The target was a DUF4430 domain-containing protein from the Bacillus cereus group.

Target sequence: AKVVNQPKETPKQEQKVDPNKEEKTIPTPTVPKPVPPKVDPEPPKPQAKQVTISVKGDKGYLLGAKKMDVQEGDTVYSVLTSTGLEVDAMGSKGDIYVKGINDLYEMDVNDSSGWKYRVNGSFPNRSAGVVTVKPGDTIEWVYVY

Starting antibody Fv, numbered sequentially along each chain: VH: QVQLTESGPGLVAPSQSLSITCTVSGFKHEFGLIHWVRQPPGKGLEWLVVILSDDKTHYNSALKSRLSISKDNSKSQVFLKMNSLQTDDTAMYYCAREKKMMYWGQGTTLTVSS VL: DIELTQSPATLSVTPGDSVSLSCRASQSIDDSLHWYQQKSHESPRLLIKYAKKLLSGIPSRFSGSGSGTDFTLSINSVETEDFGMYFCQQTDSFTFTFGGGTKLEIK

Every structure and every effect on binding described here was computed rather than measured.

The first trial made heavy-chain F31→L/L33→N in CDR-H1. F31 only grazed target M107, whereas L33 rested against target M90, Y97 and K99. The result was a large predicted loss. L31 found no lasting partner, N33 kept only target M90, and CDR-H2 lost contacts with target Y97 and E106. A polar amide probably suited this largely nonpolar patch less than leucine did, although the substitutions were not separated here.

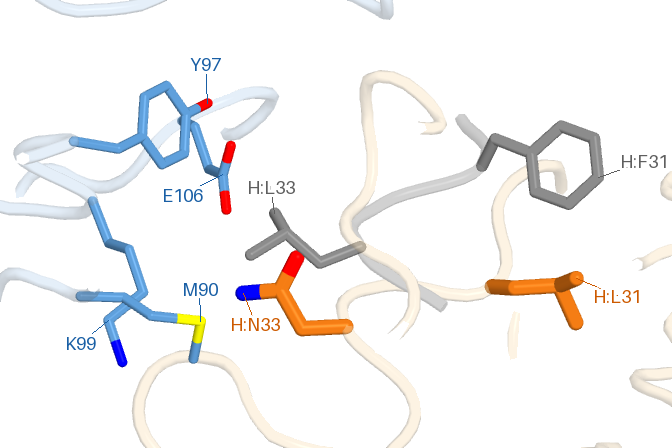
Heavy-chain F31→L/L33→N, with old side chains in gray, new ones in orange, and target M90, Y97, K99 and E106 in blue. Throughout, dashed lines are the polar contacts of just the one model drawn; the text goes by what most predictions agree on, which may be fewer bonds.

Heavy-chain H58→F replaced a CDR-H2 histidine lying against target D95. It was computed to be unfavorable. Phenylalanine still touched D95, but backbone hydrogen bonds between CDR-L3 and target G91 and S92 disappeared. A wholly nonpolar ring may have been a poorer neighbor for a carboxylate.

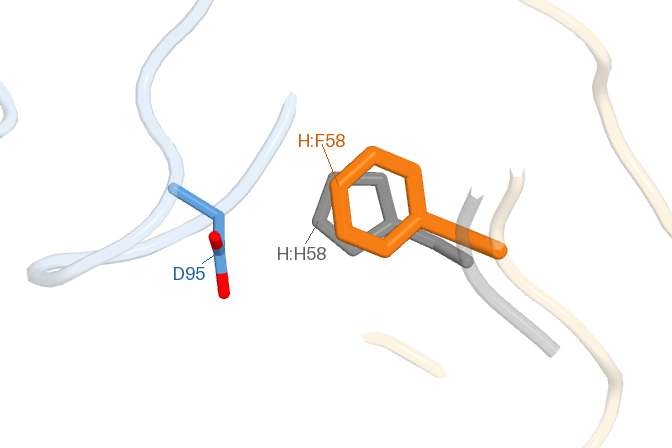
Heavy-chain H58→F beside target D95.

Next came heavy-chain G32→Y/L52→F. G32 in CDR-H1 brushed target M107, and L52 in CDR-H2 leaned on target Y97. The pair was predicted to diminish binding sharply. Y32 reached target E106 and M107, and F52 added target M90, but hydrogen bonds to target E106 and S92 were lost elsewhere. The bulky rings may have added packing at the expense of polar fit.

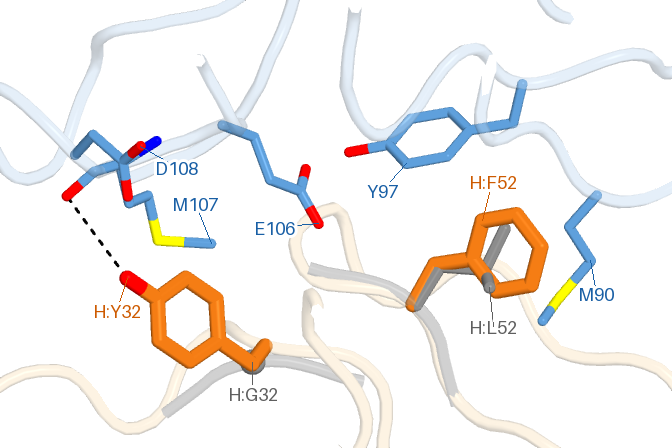
Heavy-chain G32→Y/L52→F near target M90, Y97, E106 and M107, with the old binder overlaid on the new pose.

Heavy-chain H58→N revisited the histidine beside target D95 and was expected to reduce affinity greatly. The complex could not be modelled with confidence, so contacts offered no explanation. Taken with the phenylalanine result, this hinted that the position benefited from a side chain both aromatic and polar.

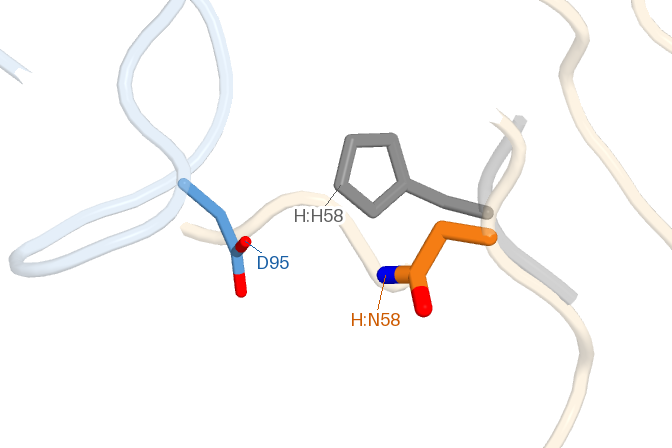
Heavy-chain H58→N beside target D95, with the variant overlaid on the earlier design's pose.

In CDR-L3, light-chain D92→Y changed a residue whose backbone hydrogen-bonded to target S92. This gave a predicted gain, and the variant became the parent sequence. Tyrosine preserved those bonds and also packed against S92, probably adding useful surface without disturbing the backbone pairing.

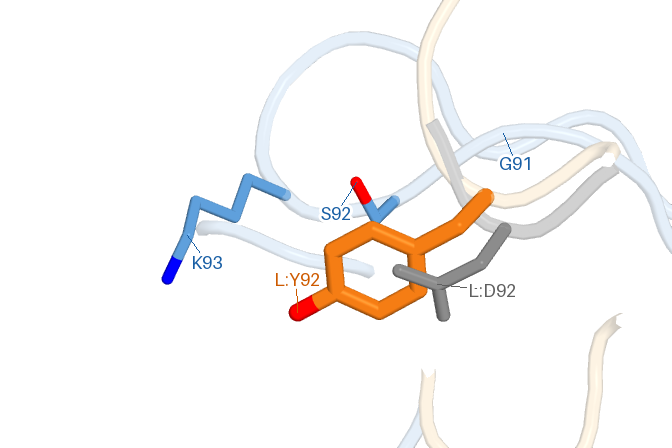
Light-chain D92→Y beside target G91, S92 and K93.

Heavy-chain L33→Y altered the leucine that, in the new parent sequence, touched target M90, Y97, K99 and E106. It was computed to be strongly unfavorable. Tyrosine hydrogen-bonded to target E106, but the binder shifted, and heavy-chain positions 33 and 52 both lost target Y97. Leucine seemed to offer a fit that neither this larger ring nor polar asparagine could match.

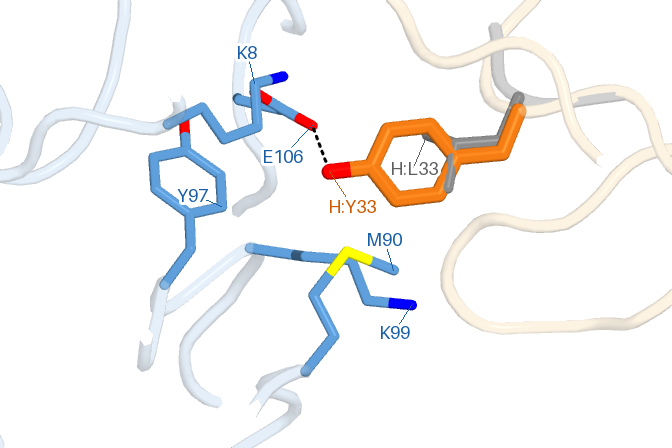
Heavy-chain L33→Y among target M90, Y97, K99 and E106, with the old binder overlaid on the new pose.

Another trial combined heavy-chain K99→R/light-chain K49→I. The first lysine, in CDR-H3, contacted target Y105 and E106 and formed a salt bridge with target D108. The second, in the framework, paired with target D88 while lying near the like-charged target K99. A large predicted loss followed. R99 retained the D108 bridge, but I49 made no stable contact, and heavy-chain K100 switched from target D103 to D108. Either the missing D88 bridge or the rearranged charge pairs could have been responsible.

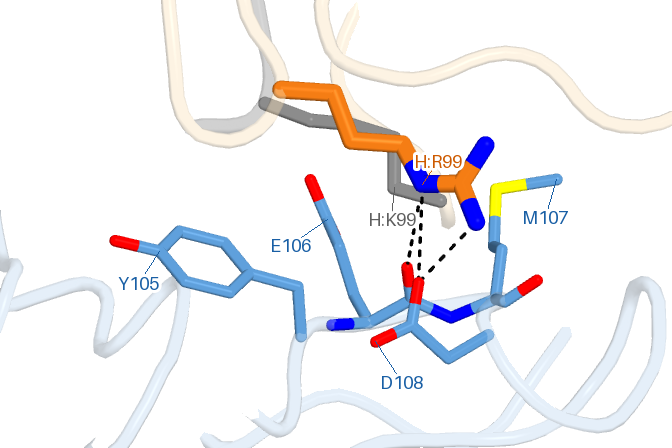
Heavy-chain K99→R near target Y105, E106, M107 and D108.

Heavy-chain K100→M/light-chain K53→N also exchanged lysines. K100 in CDR-H3 formed a salt bridge with target D103 and lay against target Y105, while K53 in CDR-L2 paired with target E86. Together the substitutions were expected to reduce affinity severely. No reliable binding arrangement emerged, leaving the new contacts unknown. Removing positive charges opposite acidic residues was a plausible cause.

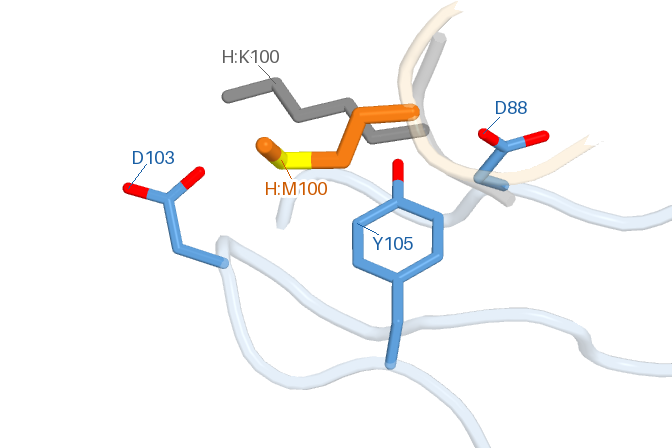
Heavy-chain K100→M near target D88, D103 and Y105, with the variant overlaid on the earlier design's pose.

Heavy-chain F31→L/D54→N changed residues in CDR-H1 and CDR-H2 that skimmed target M107 and Y97, respectively. The pair was predicted to boost binding, and both joined the parent sequence. L31 had no consistent contact and N54 only grazed target K8 and Y97, so the contacts did not explain the gain. The tolerance of L31 here did suggest that N33 had been the main problem in the first trial.

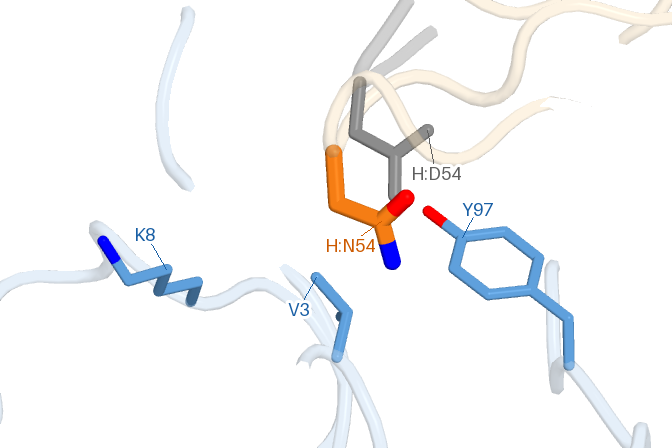
Heavy-chain D54→N near target V3, K8 and Y97.

Light-chain Y92→D/F96→Q acted on CDR-L3, where Y92 lay against target S92 and F96 against target M90. The combination was computed to be unfavorable. D92 kept the backbone bonds and traded packing for another hydrogen bond, while Q96 scarcely reached M90. Heavy-chain L33 also lost M90, though heavy-chain L52 picked it up. Reduced aromatic packing probably mattered, but undoing the earlier tyrosine gain obscured the effect of Q96.

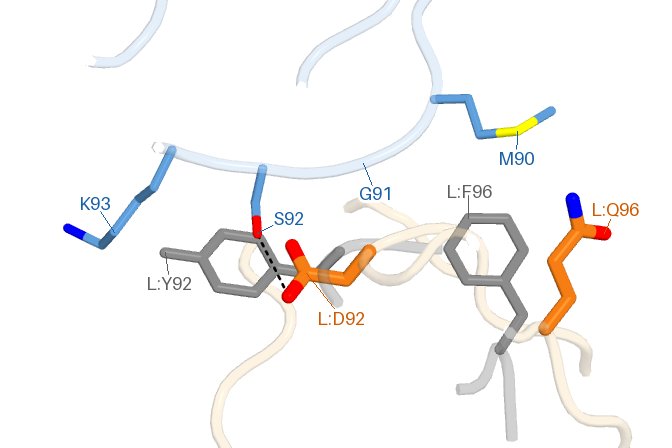
Light-chain Y92→D/F96→Q beside target M90, G91, S92 and K93.

In heavy-chain L31→V/light-chain Y50→R, the leucine had no regular partner, while the CDR-L2 tyrosine packed against target D88 and hydrogen-bonded to it and to the target A89 backbone. The pair was expected to enhance affinity and was carried into the parent sequence. V31 remained unengaged, R50 hydrogen-bonded to the target V87 backbone, and light-chain K49 gained packing against target D88. Extra positive charge may have suited this acidic stretch, but neither substitution was tested alone.

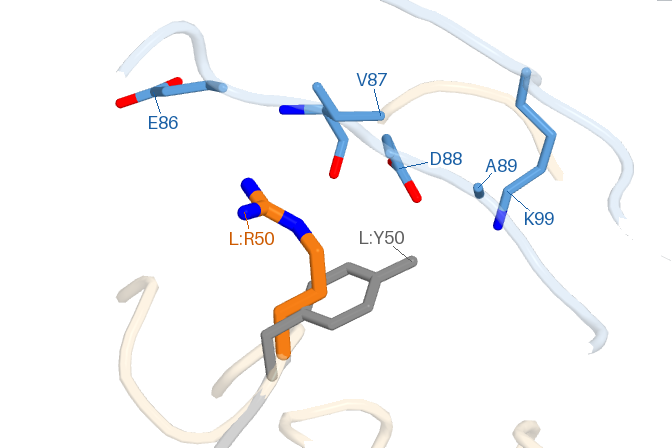
Light-chain Y50→R near target E86, V87, D88 and A89.

Light-chain Y92→R replaced the tyrosine resting on target S92. Predicted binding was essentially unchanged, and the parent sequence kept tyrosine. Arginine reproduced both the backbone bonds and the packing, suggesting that a side chain large enough to lie against S92 mattered more than aromaticity.

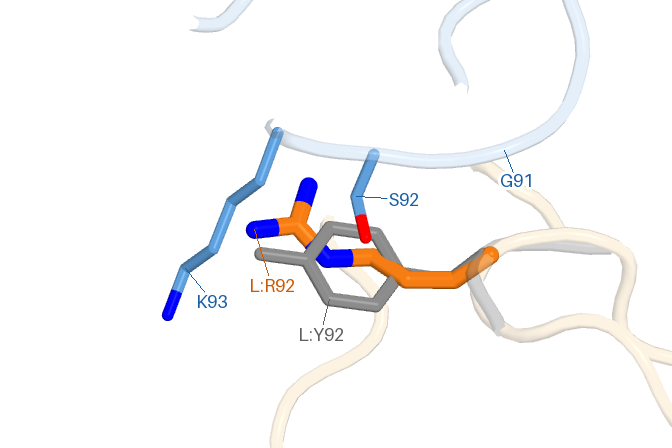
Light-chain Y92→R beside target G91, S92 and K93.

Heavy-chain E30→K/light-chain R50→Y changed a CDR-H1 glutamate touching target M107 and the like-charged target D111, along with the arginine bonded to target V87. The computed effect was about neutral, so neither was retained. K30 kept the packing and made a backbone hydrogen bond to D111, while Y50 recovered its earlier contacts. Relief of repulsion might have offset the loss of arginine, or both changes might have mattered little.

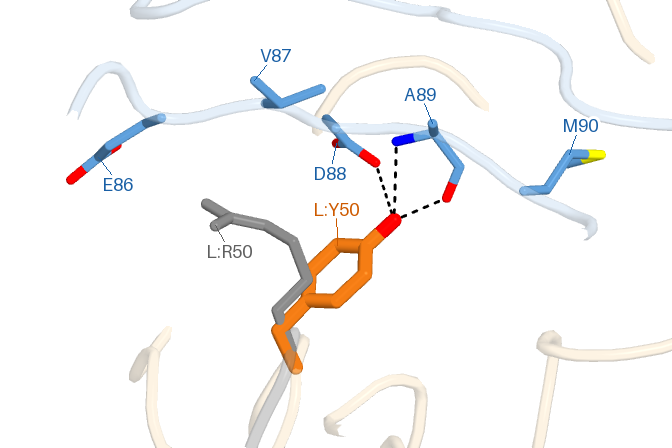
Light-chain R50→Y near target E86, V87, D88 and A89.

With heavy-chain L52→M/light-chain K49→H, the residues replaced were the leucine against target Y97 and the lysine salt-bridged to target D88. This trial was predicted to diminish binding. M52 kept Y97 and added target M90, while H49 touched and hydrogen-bonded to D88 without a salt bridge. Both trials that removed light-chain K49 lost ground, pointing to that charge pair, although each included another substitution.

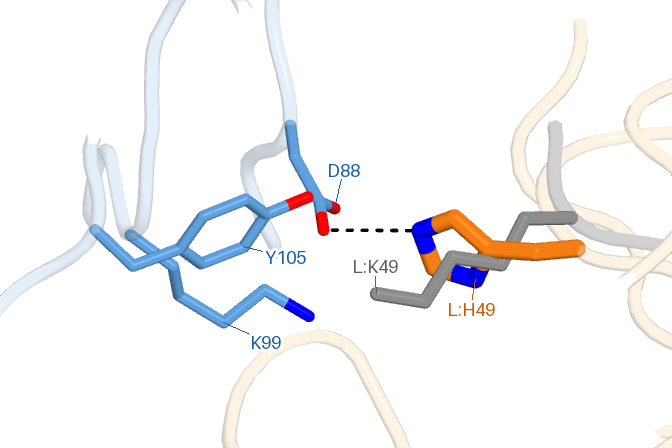
Light-chain K49→H near target D88, K99 and Y105.

Heavy-chain G32→L/N54→Q replaced a glycine just touching target M107 and an asparagine now resting on target V4. Expected affinity stayed about level, and the parent sequence stood. L32 packed against M107, and Q54 had no persistent contact. Heavy-chain L33 traded target M90 and K99 for E106 and M107, so gains and losses may have cancelled.

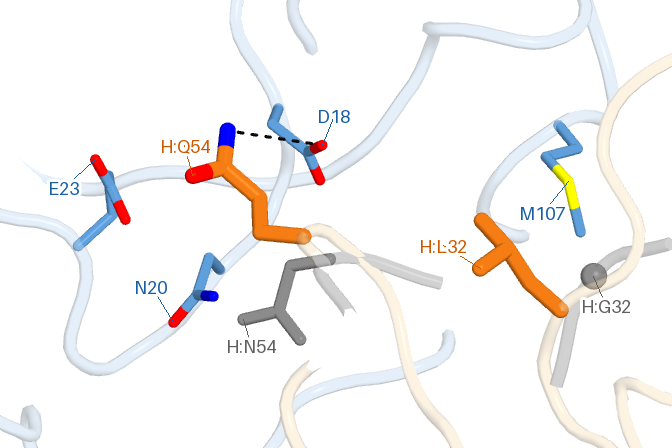
Heavy-chain G32→L/N54→Q with target D18, N20, E23 and M107, the old binder overlaid on the new pose.

The best design overall carried heavy-chain F31→V/D54→N and light-chain Y50→R/D92→Y. It showed a large predicted gain over the start and a confidently modelled interface.

Final sequence: VH: QVQLTESGPGLVAPSQSLSITCTVSGFKHEVGLIHWVRQPPGKGLEWLVVILSNDKTHYNSALKSRLSISKDNSKSQVFLKMNSLQTDDTAMYYCAREKKMMYWGQGTTLTVSS VL: DIELTQSPATLSVTPGDSVSLSCRASQSIDDSLHWYQQKSHESPRLLIKRAKKLLSGIPSRFSGSGSGTDFTLSINSVETEDFGMYFCQQTYSFTFTFGGGTKLEIK

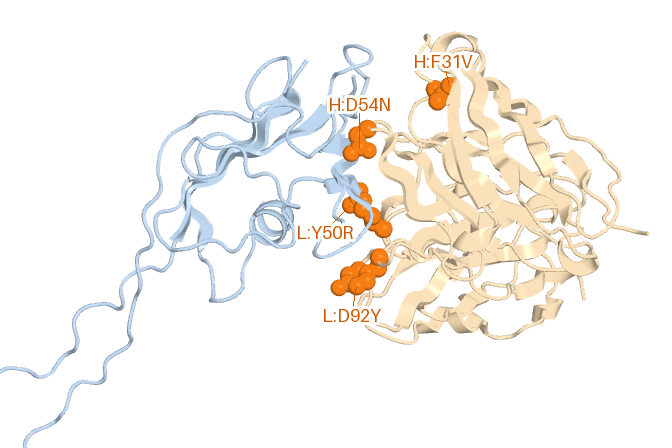
The final complex, with the target in pale blue, the binder in pale orange, and side chains that differ from the start as orange spheres.

The predictions favored a binder that met this target's acidic residues with positive charge. Heavy-chain K99 and K100 paired with target D108 and D103, and light-chain K49 and K53 with target D88 and E86, although these lysines were only tested in double substitutions. Around target M90 and Y97, the predictions favored well-fitted nonpolar side chains: leucines at heavy-chain 33 and 52, and phenylalanine at light-chain 96. They also preferred histidine at heavy-chain 58 against target D95, and tyrosine or arginine at light-chain 92, with its backbone bonded to target S92.

The changes to avoid, on the same computed evidence, were removing those lysines, putting polar or bulkier residues into the nonpolar patch, and disturbing the CDR-L3 backbone pairing. Heavy-chain 31 and 54 and light-chain 50 appeared to leave more room for variation.